# Nanobody mutations against an HxlR family transcriptional regulator

The target was a DNA-binding HxlR family transcriptional regulator from Methanococcus maripaludis.

Target sequence: MILKLINKKHVKEILYLLNSADELYFAEICKNIPEAHNGSINRTLQELYDFKMVSKREEGTTKLSKTFYSISILGMESLKFYELEEKLEEKYCTNGPII

Starting nanobody, numbered sequentially along the chain: QVQLVESGGGLVQAGGSLRLSCAVSGRIVFGLDIGWFRQAPGKEREFVATILAYRGKTLYADSVKGRFTISRDTAKNMVFLQMNSLKIEDTALYYCAVLIYRPIPEPPGPSDAPYWGQGTQVTVSS

All structures and binding effects here were computed, so they are plausible estimates rather than measurements.

## Y54F+R55G

With Y54F+R55G in CDR2, computed binding went down from that of the starting design, which remained the parent. Binder Arg55 had packed against target Glu86 and formed a salt bridge with Glu89, whereas glycine kept only a backbone hydrogen bond to Glu86. The binder's ring at 54 moved from target Ile99 to Lys12 and Tyr16. Losing the salt bridge may have hurt, but the mutations were not separated.

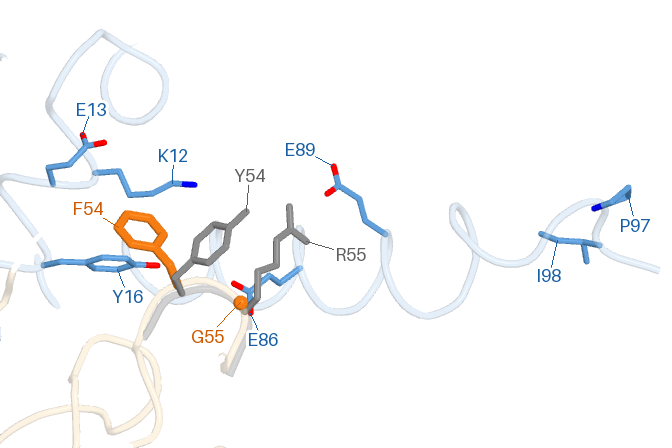
Y54F+R55G near target Lys12, Tyr16, Glu86 and Glu89, with old side chains gray, new ones orange and target residues blue. These views use one predicted model apiece and draw its polar contacts as dashes; the description keeps to bonds found in a majority of the models.

## R27Y

R27Y in CDR1 sent computed binding far down. Binder Arg27 had hydrogen-bonded to the backbone of target Asn19 and Ala21 while resting against Asn19 and Met76. The variant had no reliable placement, perhaps because a stiff ring cannot reproduce arginine's flexible reach and multiple hydrogen-bond donors.

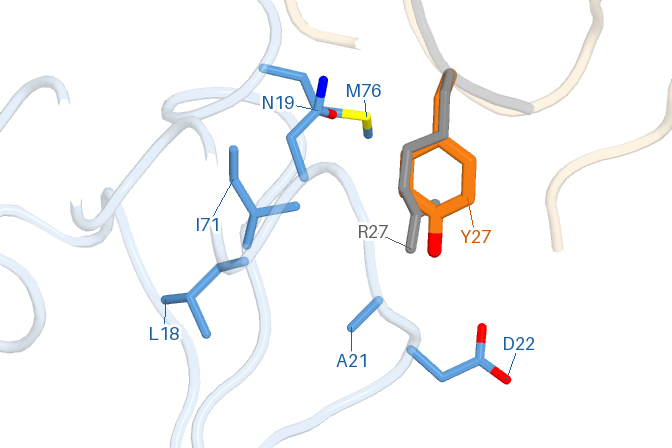
R27Y laid onto the parent's pose, near target Asn19, Ala21 and Met76.

## F30K+Y54L

Computed binding went down steeply with F30K+Y54L, and the model could not settle on a pose. In CDR1, binder Phe30 had nestled among the target's helical residues Tyr16, Tyr82, Glu83 and Glu86, while binder Tyr54 touched target Ile99. Both rings were removed, so neither mutation could be blamed alone.

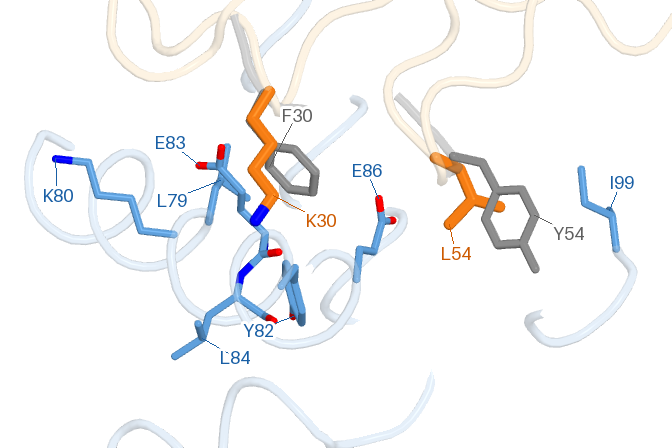
F30K+Y54L laid onto the parent's pose, near target Tyr82, Glu83, Glu86 and Ile99.

## G56F+Y115R

G56F+Y115R brought computed binding down. Binder Gly56 in CDR2 had only grazed target Glu86, while binder Tyr115 in CDR3 had packed against target Asp22 and hydrogen-bonded to its side chain and backbone. Arginine might seem a natural partner for aspartate, but the pose was too uncertain to show such a pairing or any crowding by the new phenylalanine.

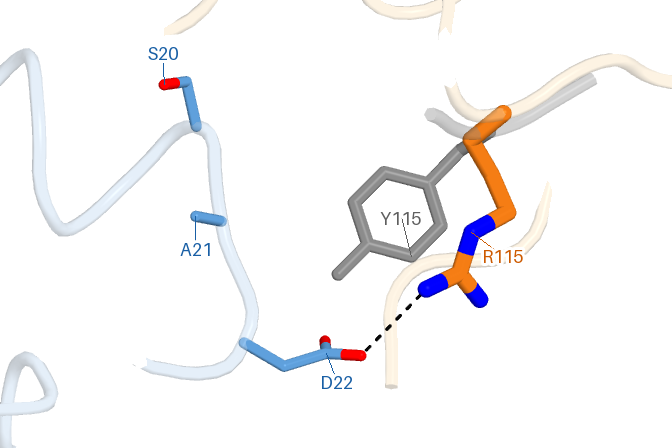
Y115R beside target Ser20, Ala21 and Asp22.

## P103S

With P103S in CDR3, computed binding went up. Binder Pro103 had hardly reached target Asn32 and Glu35, but serine hydrogen-bonded to the Asn32 backbone and to Glu35. A small hydroxyl group apparently suited these polar partners, which proline's hydrocarbon ring could not engage. This variant became the parent.

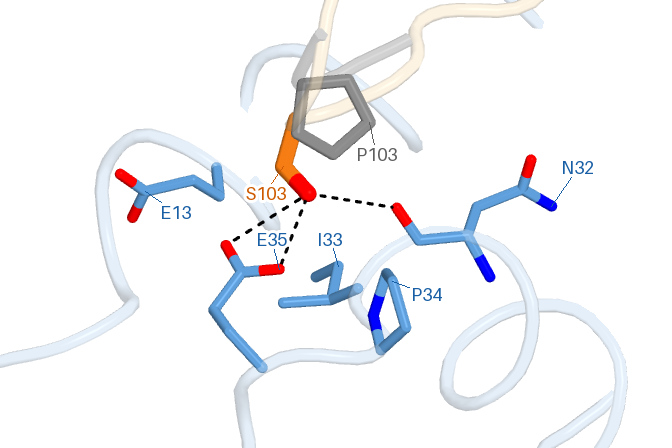
P103S beside target Asn32, Ile33, Pro34 and Glu35.

## F30L

F30L drove computed binding down sharply. In the parent, binder Phe30 lay against target Tyr16, Leu79, Tyr82, Glu83 and Glu86. Leucine left the complex without a dependable pose, suggesting that a greasy side chain was not enough and that the ring's size and flat shape mattered.

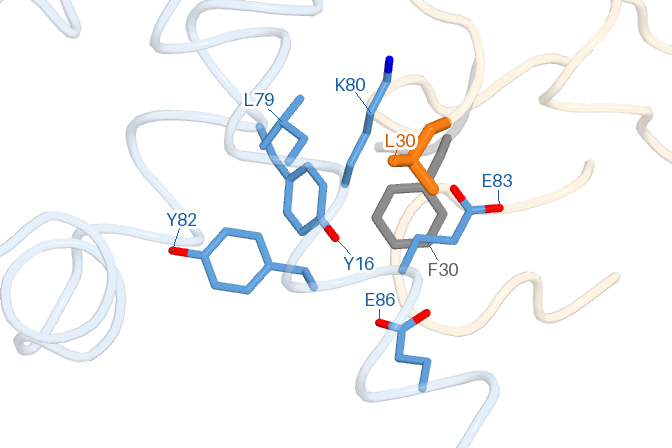
F30L among target Tyr16, Leu79, Tyr82, Glu83 and Glu86.

## F30W+R102K

Computed binding went down for F30W+R102K. Binder Trp30 touched the same target residues as phenylalanine had, and in CDR3 Lys102 only brushed target Asn32, as arginine had. However, binder Ala53 lost its packing on target Tyr16, and framework Thr74 lost its packing on target Glu83. The larger ring may have nudged these neighbors away, although it was not tested alone.

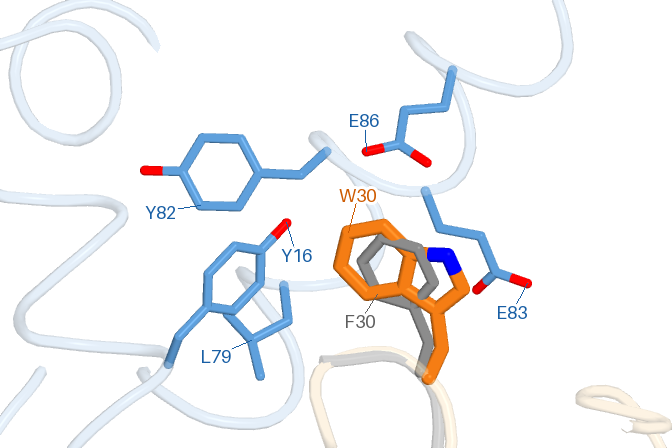
F30W among target Tyr16, Leu79, Tyr82, Glu83 and Glu86.

## Y101F+Y115W

Y101F+Y115W, both in CDR3, pushed computed binding up. Binder Phe101 kept tyrosine's packing on target Glu13, Tyr16 and Leu17 and its backbone hydrogen bond to Ser20, so the hydroxyl appeared dispensable. Binder Trp115 gave up the hydrogen bonds to target Asp22 but spread across Ser20 as well as Ala21 and Asp22.

Nearby, binder Arg102 gained a hydrogen bond to target Asn32, and binder Ser103 and Ile104 settled against target Ile33 and Pro34, respectively. A better-seated loop could explain the gain, which belonged to the pair. Both mutations were carried forward in the new parent.

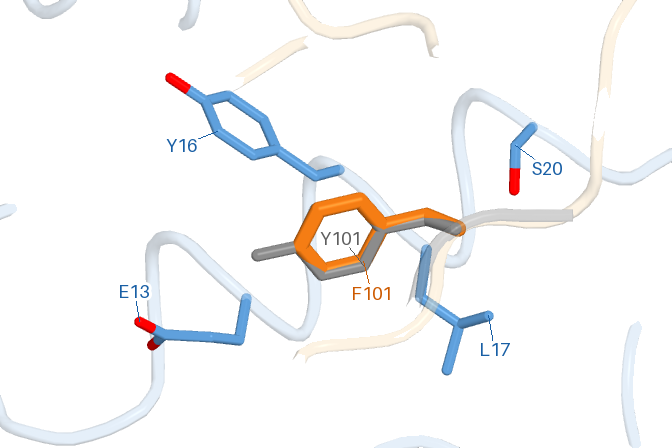
Y101F against target Glu13, Tyr16, Leu17 and Ser20.

## R27P

With R27P, computed binding went far down and no trustworthy pose emerged. Proline could not donate the hydrogen bonds that binder Arg27 made to the backbone of target Asn19 and Ala21. As with tyrosine earlier, losing that anchor was a likely cause.

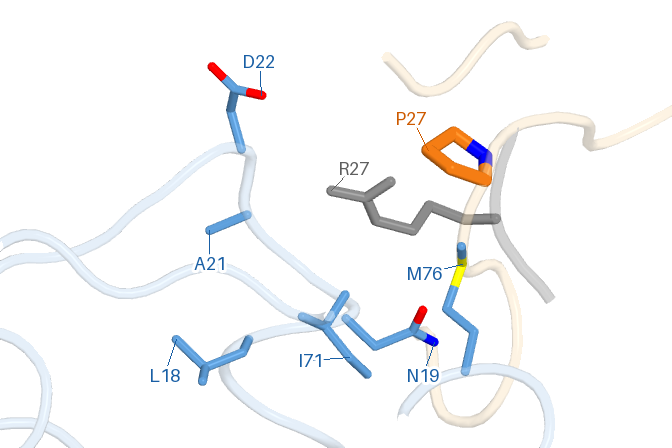
R27P laid onto the parent's pose, near target Asn19, Ala21 and Met76.

## Y54F+S103R

Y54F+S103R took computed binding down by a wide margin. In this parent, binder Tyr54 hydrogen-bonded to target Glu13 and packed on Tyr16, whereas phenylalanine, lacking the hydroxyl, lay against target Ile99. Binder Arg103 touched target Glu13 and formed a salt bridge with Glu35, but lost serine's hydrogen bonds to the Asn32 backbone and its contact with Ile33. Other contacts rearranged too, and the new charge pair apparently could not offset the losses.

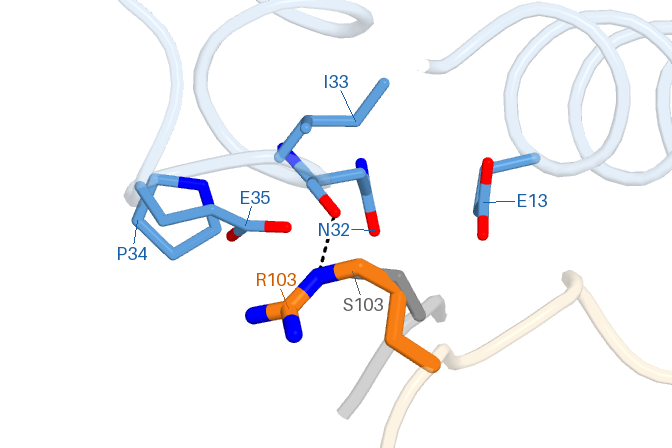
S103R near target Glu13, Asn32, Ile33 and Glu35.

## G109E+P114Q

Computed binding went up with G109E+P114Q in CDR3. Binder position 109 made no lasting target contact before or after, and Gln114 only skimmed target Ser20 and Ala21, much as proline had skimmed Ser20.

Elsewhere, binder Arg27 regained packing on target Met76 and binder Ile100 reached target Leu24, while hydrogen bonds from binder Ile28 to target Asn19 and from binder Arg102 to target Asn32 disappeared. These contacts did not clearly explain the gain, which may have come from loop shape. The variant became the parent.

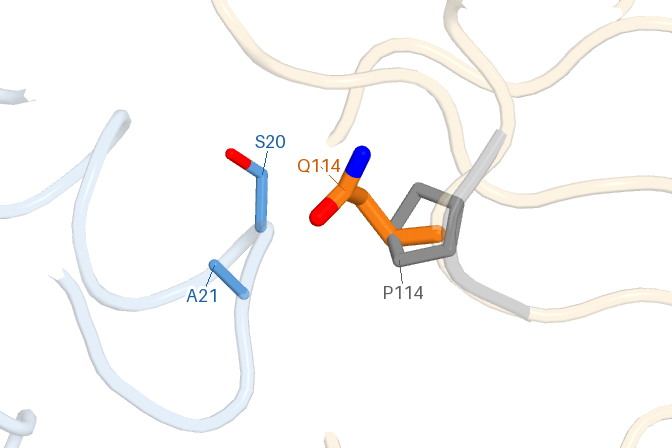
P114Q beside target Ser20 and Ala21.

## G31L

For G31L in CDR1, computed binding went down heavily. Binder Gly31 had made only glancing contact with target Tyr16 and Asn19, yet the leucine variant could not be placed with confidence. There may have been no room for a side chain, or the loop may have needed glycine's backbone freedom.

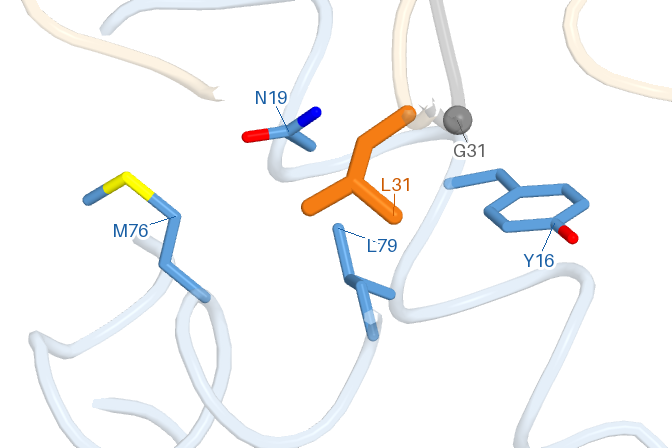
G31L laid onto the parent's pose, near target Tyr16, Asn19, Met76 and Leu79.

## R27N+F30K

R27N+F30K sent computed binding steeply down and left the pose unresolved. Asparagine was probably too short to replace binder Arg27 at the backbone of target Asn19 and Ala21. Lysine offered a charge to target Glu83 and Glu86 but lacked the ring that binder Phe30 had set against target Tyr16, Leu79 and Tyr82. Either loss might have sufficed.

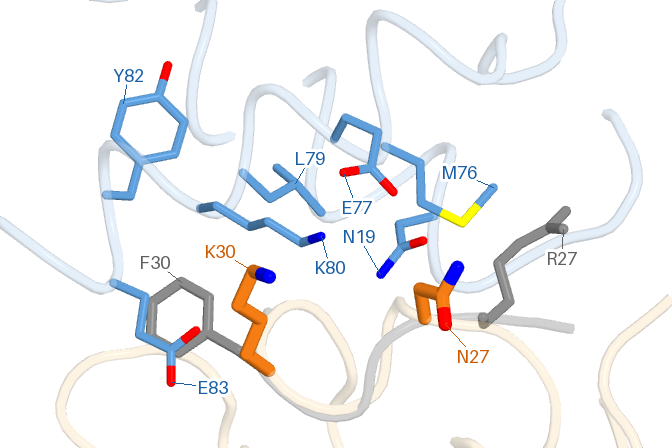
R27N+F30K laid onto the parent's pose, near target Asn19, Met76, Leu79, Tyr82 and Glu83.

## R102Y+S103T

With R102Y+S103T, computed binding went down. Neither new residue stayed in touch with the target, so binder position 103 lost its bonds to target Asn32 and Glu35 even though threonine retained a hydroxyl. Binder Ile100 also slid from target Leu17 and Leu24 to Ser20 and Ala21. The added bulk of either mutation may have displaced the loop.

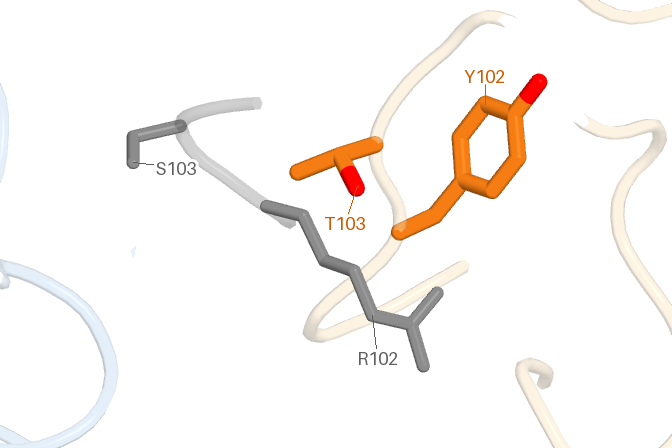
R102Y+S103T with the parent laid onto the new pose, where no target residue is close enough to be drawn.

## L32D

L32D in CDR1 pulled computed binding far down, with no convincing pose. Binder Leu32 had rested on target Asn19 and Ser20. Although both are polar, aspartate probably covered them less well and would have been costly to bury without a positive partner.

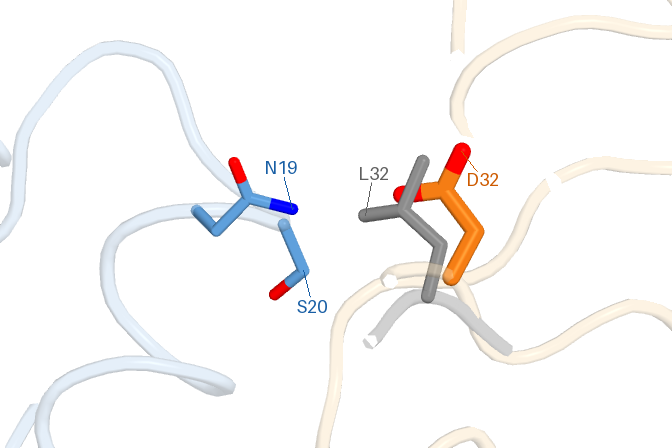
L32D beside target Asn19 and Ser20.

## I100P

Computed binding went down sharply with I100P in CDR3. Binder Ile100 had packed against target Leu17 and Leu24, whereas proline merely grazed Ser20. Binder Ser103 also lost its hydrogen bonds to target Asn32, and binder Ala53 left target Tyr16. Proline thus seemed both to vacate a hydrophobic patch and to distort the loop.

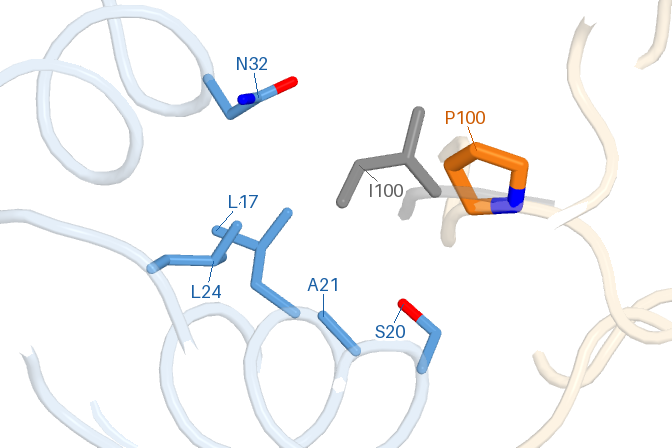
I100P near target Leu17, Ser20, Leu24 and Asn32.

## The final design

The best design carried Y101F, P103S, G109E, P114Q and Y115W, all in CDR3. Its computed binding was far above that of the starting nanobody, and its interface was modelled with confidence.

Final sequence: QVQLVESGGGLVQAGGSLRLSCAVSGRIVFGLDIGWFRQAPGKEREFVATILAYRGKTLYADSVKGRFTISRDTAKNMVFLQMNSLKIEDTALYYCAVLIFRSIPEPPEPSDAQWWGQGTQVTVSS

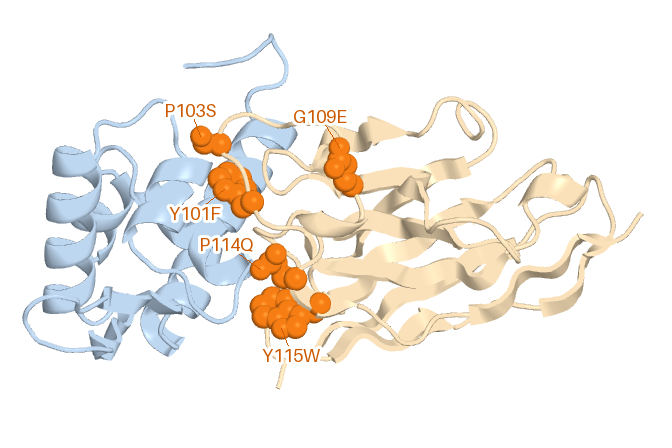
The whole final complex, with the target pale blue, the binder pale orange and side chains that differ from the start as orange spheres.

## What this target wants from a binder

The predictions favored keeping the binder's CDR1 intact: Arg27 to reach the backbone of target Asn19 and Ala21, Phe30 to lie among target Tyr16, Leu79 and Tyr82, glycine at 31, and nonpolar Leu32 over target Asn19 and Ser20. In CDR2 they favored Tyr54 near target Glu13 and Arg55 opposite target Glu89, though these were only changed in combinations.

In CDR3, the predictions favored hydrophobic Ile100 against target Leu17 and Leu24, Phe101 against target Tyr16 and Leu17, and a broad ring such as Trp115 over target Ser20 to Asp22. The clearest single gain came from small, polar Ser103 beside target Asn32 and Glu35. Binder Glu109 and Gln114 were favored as a pair, for uncertain reasons.

The predictions disfavored replacing binder Arg27 or Phe30, adding bulk at 31, placing a negative charge at 32 or proline at 100. Variants that put a new positive residue near the target's acidic side chains also fared worse, suggesting that charge matching was no substitute for a close fit.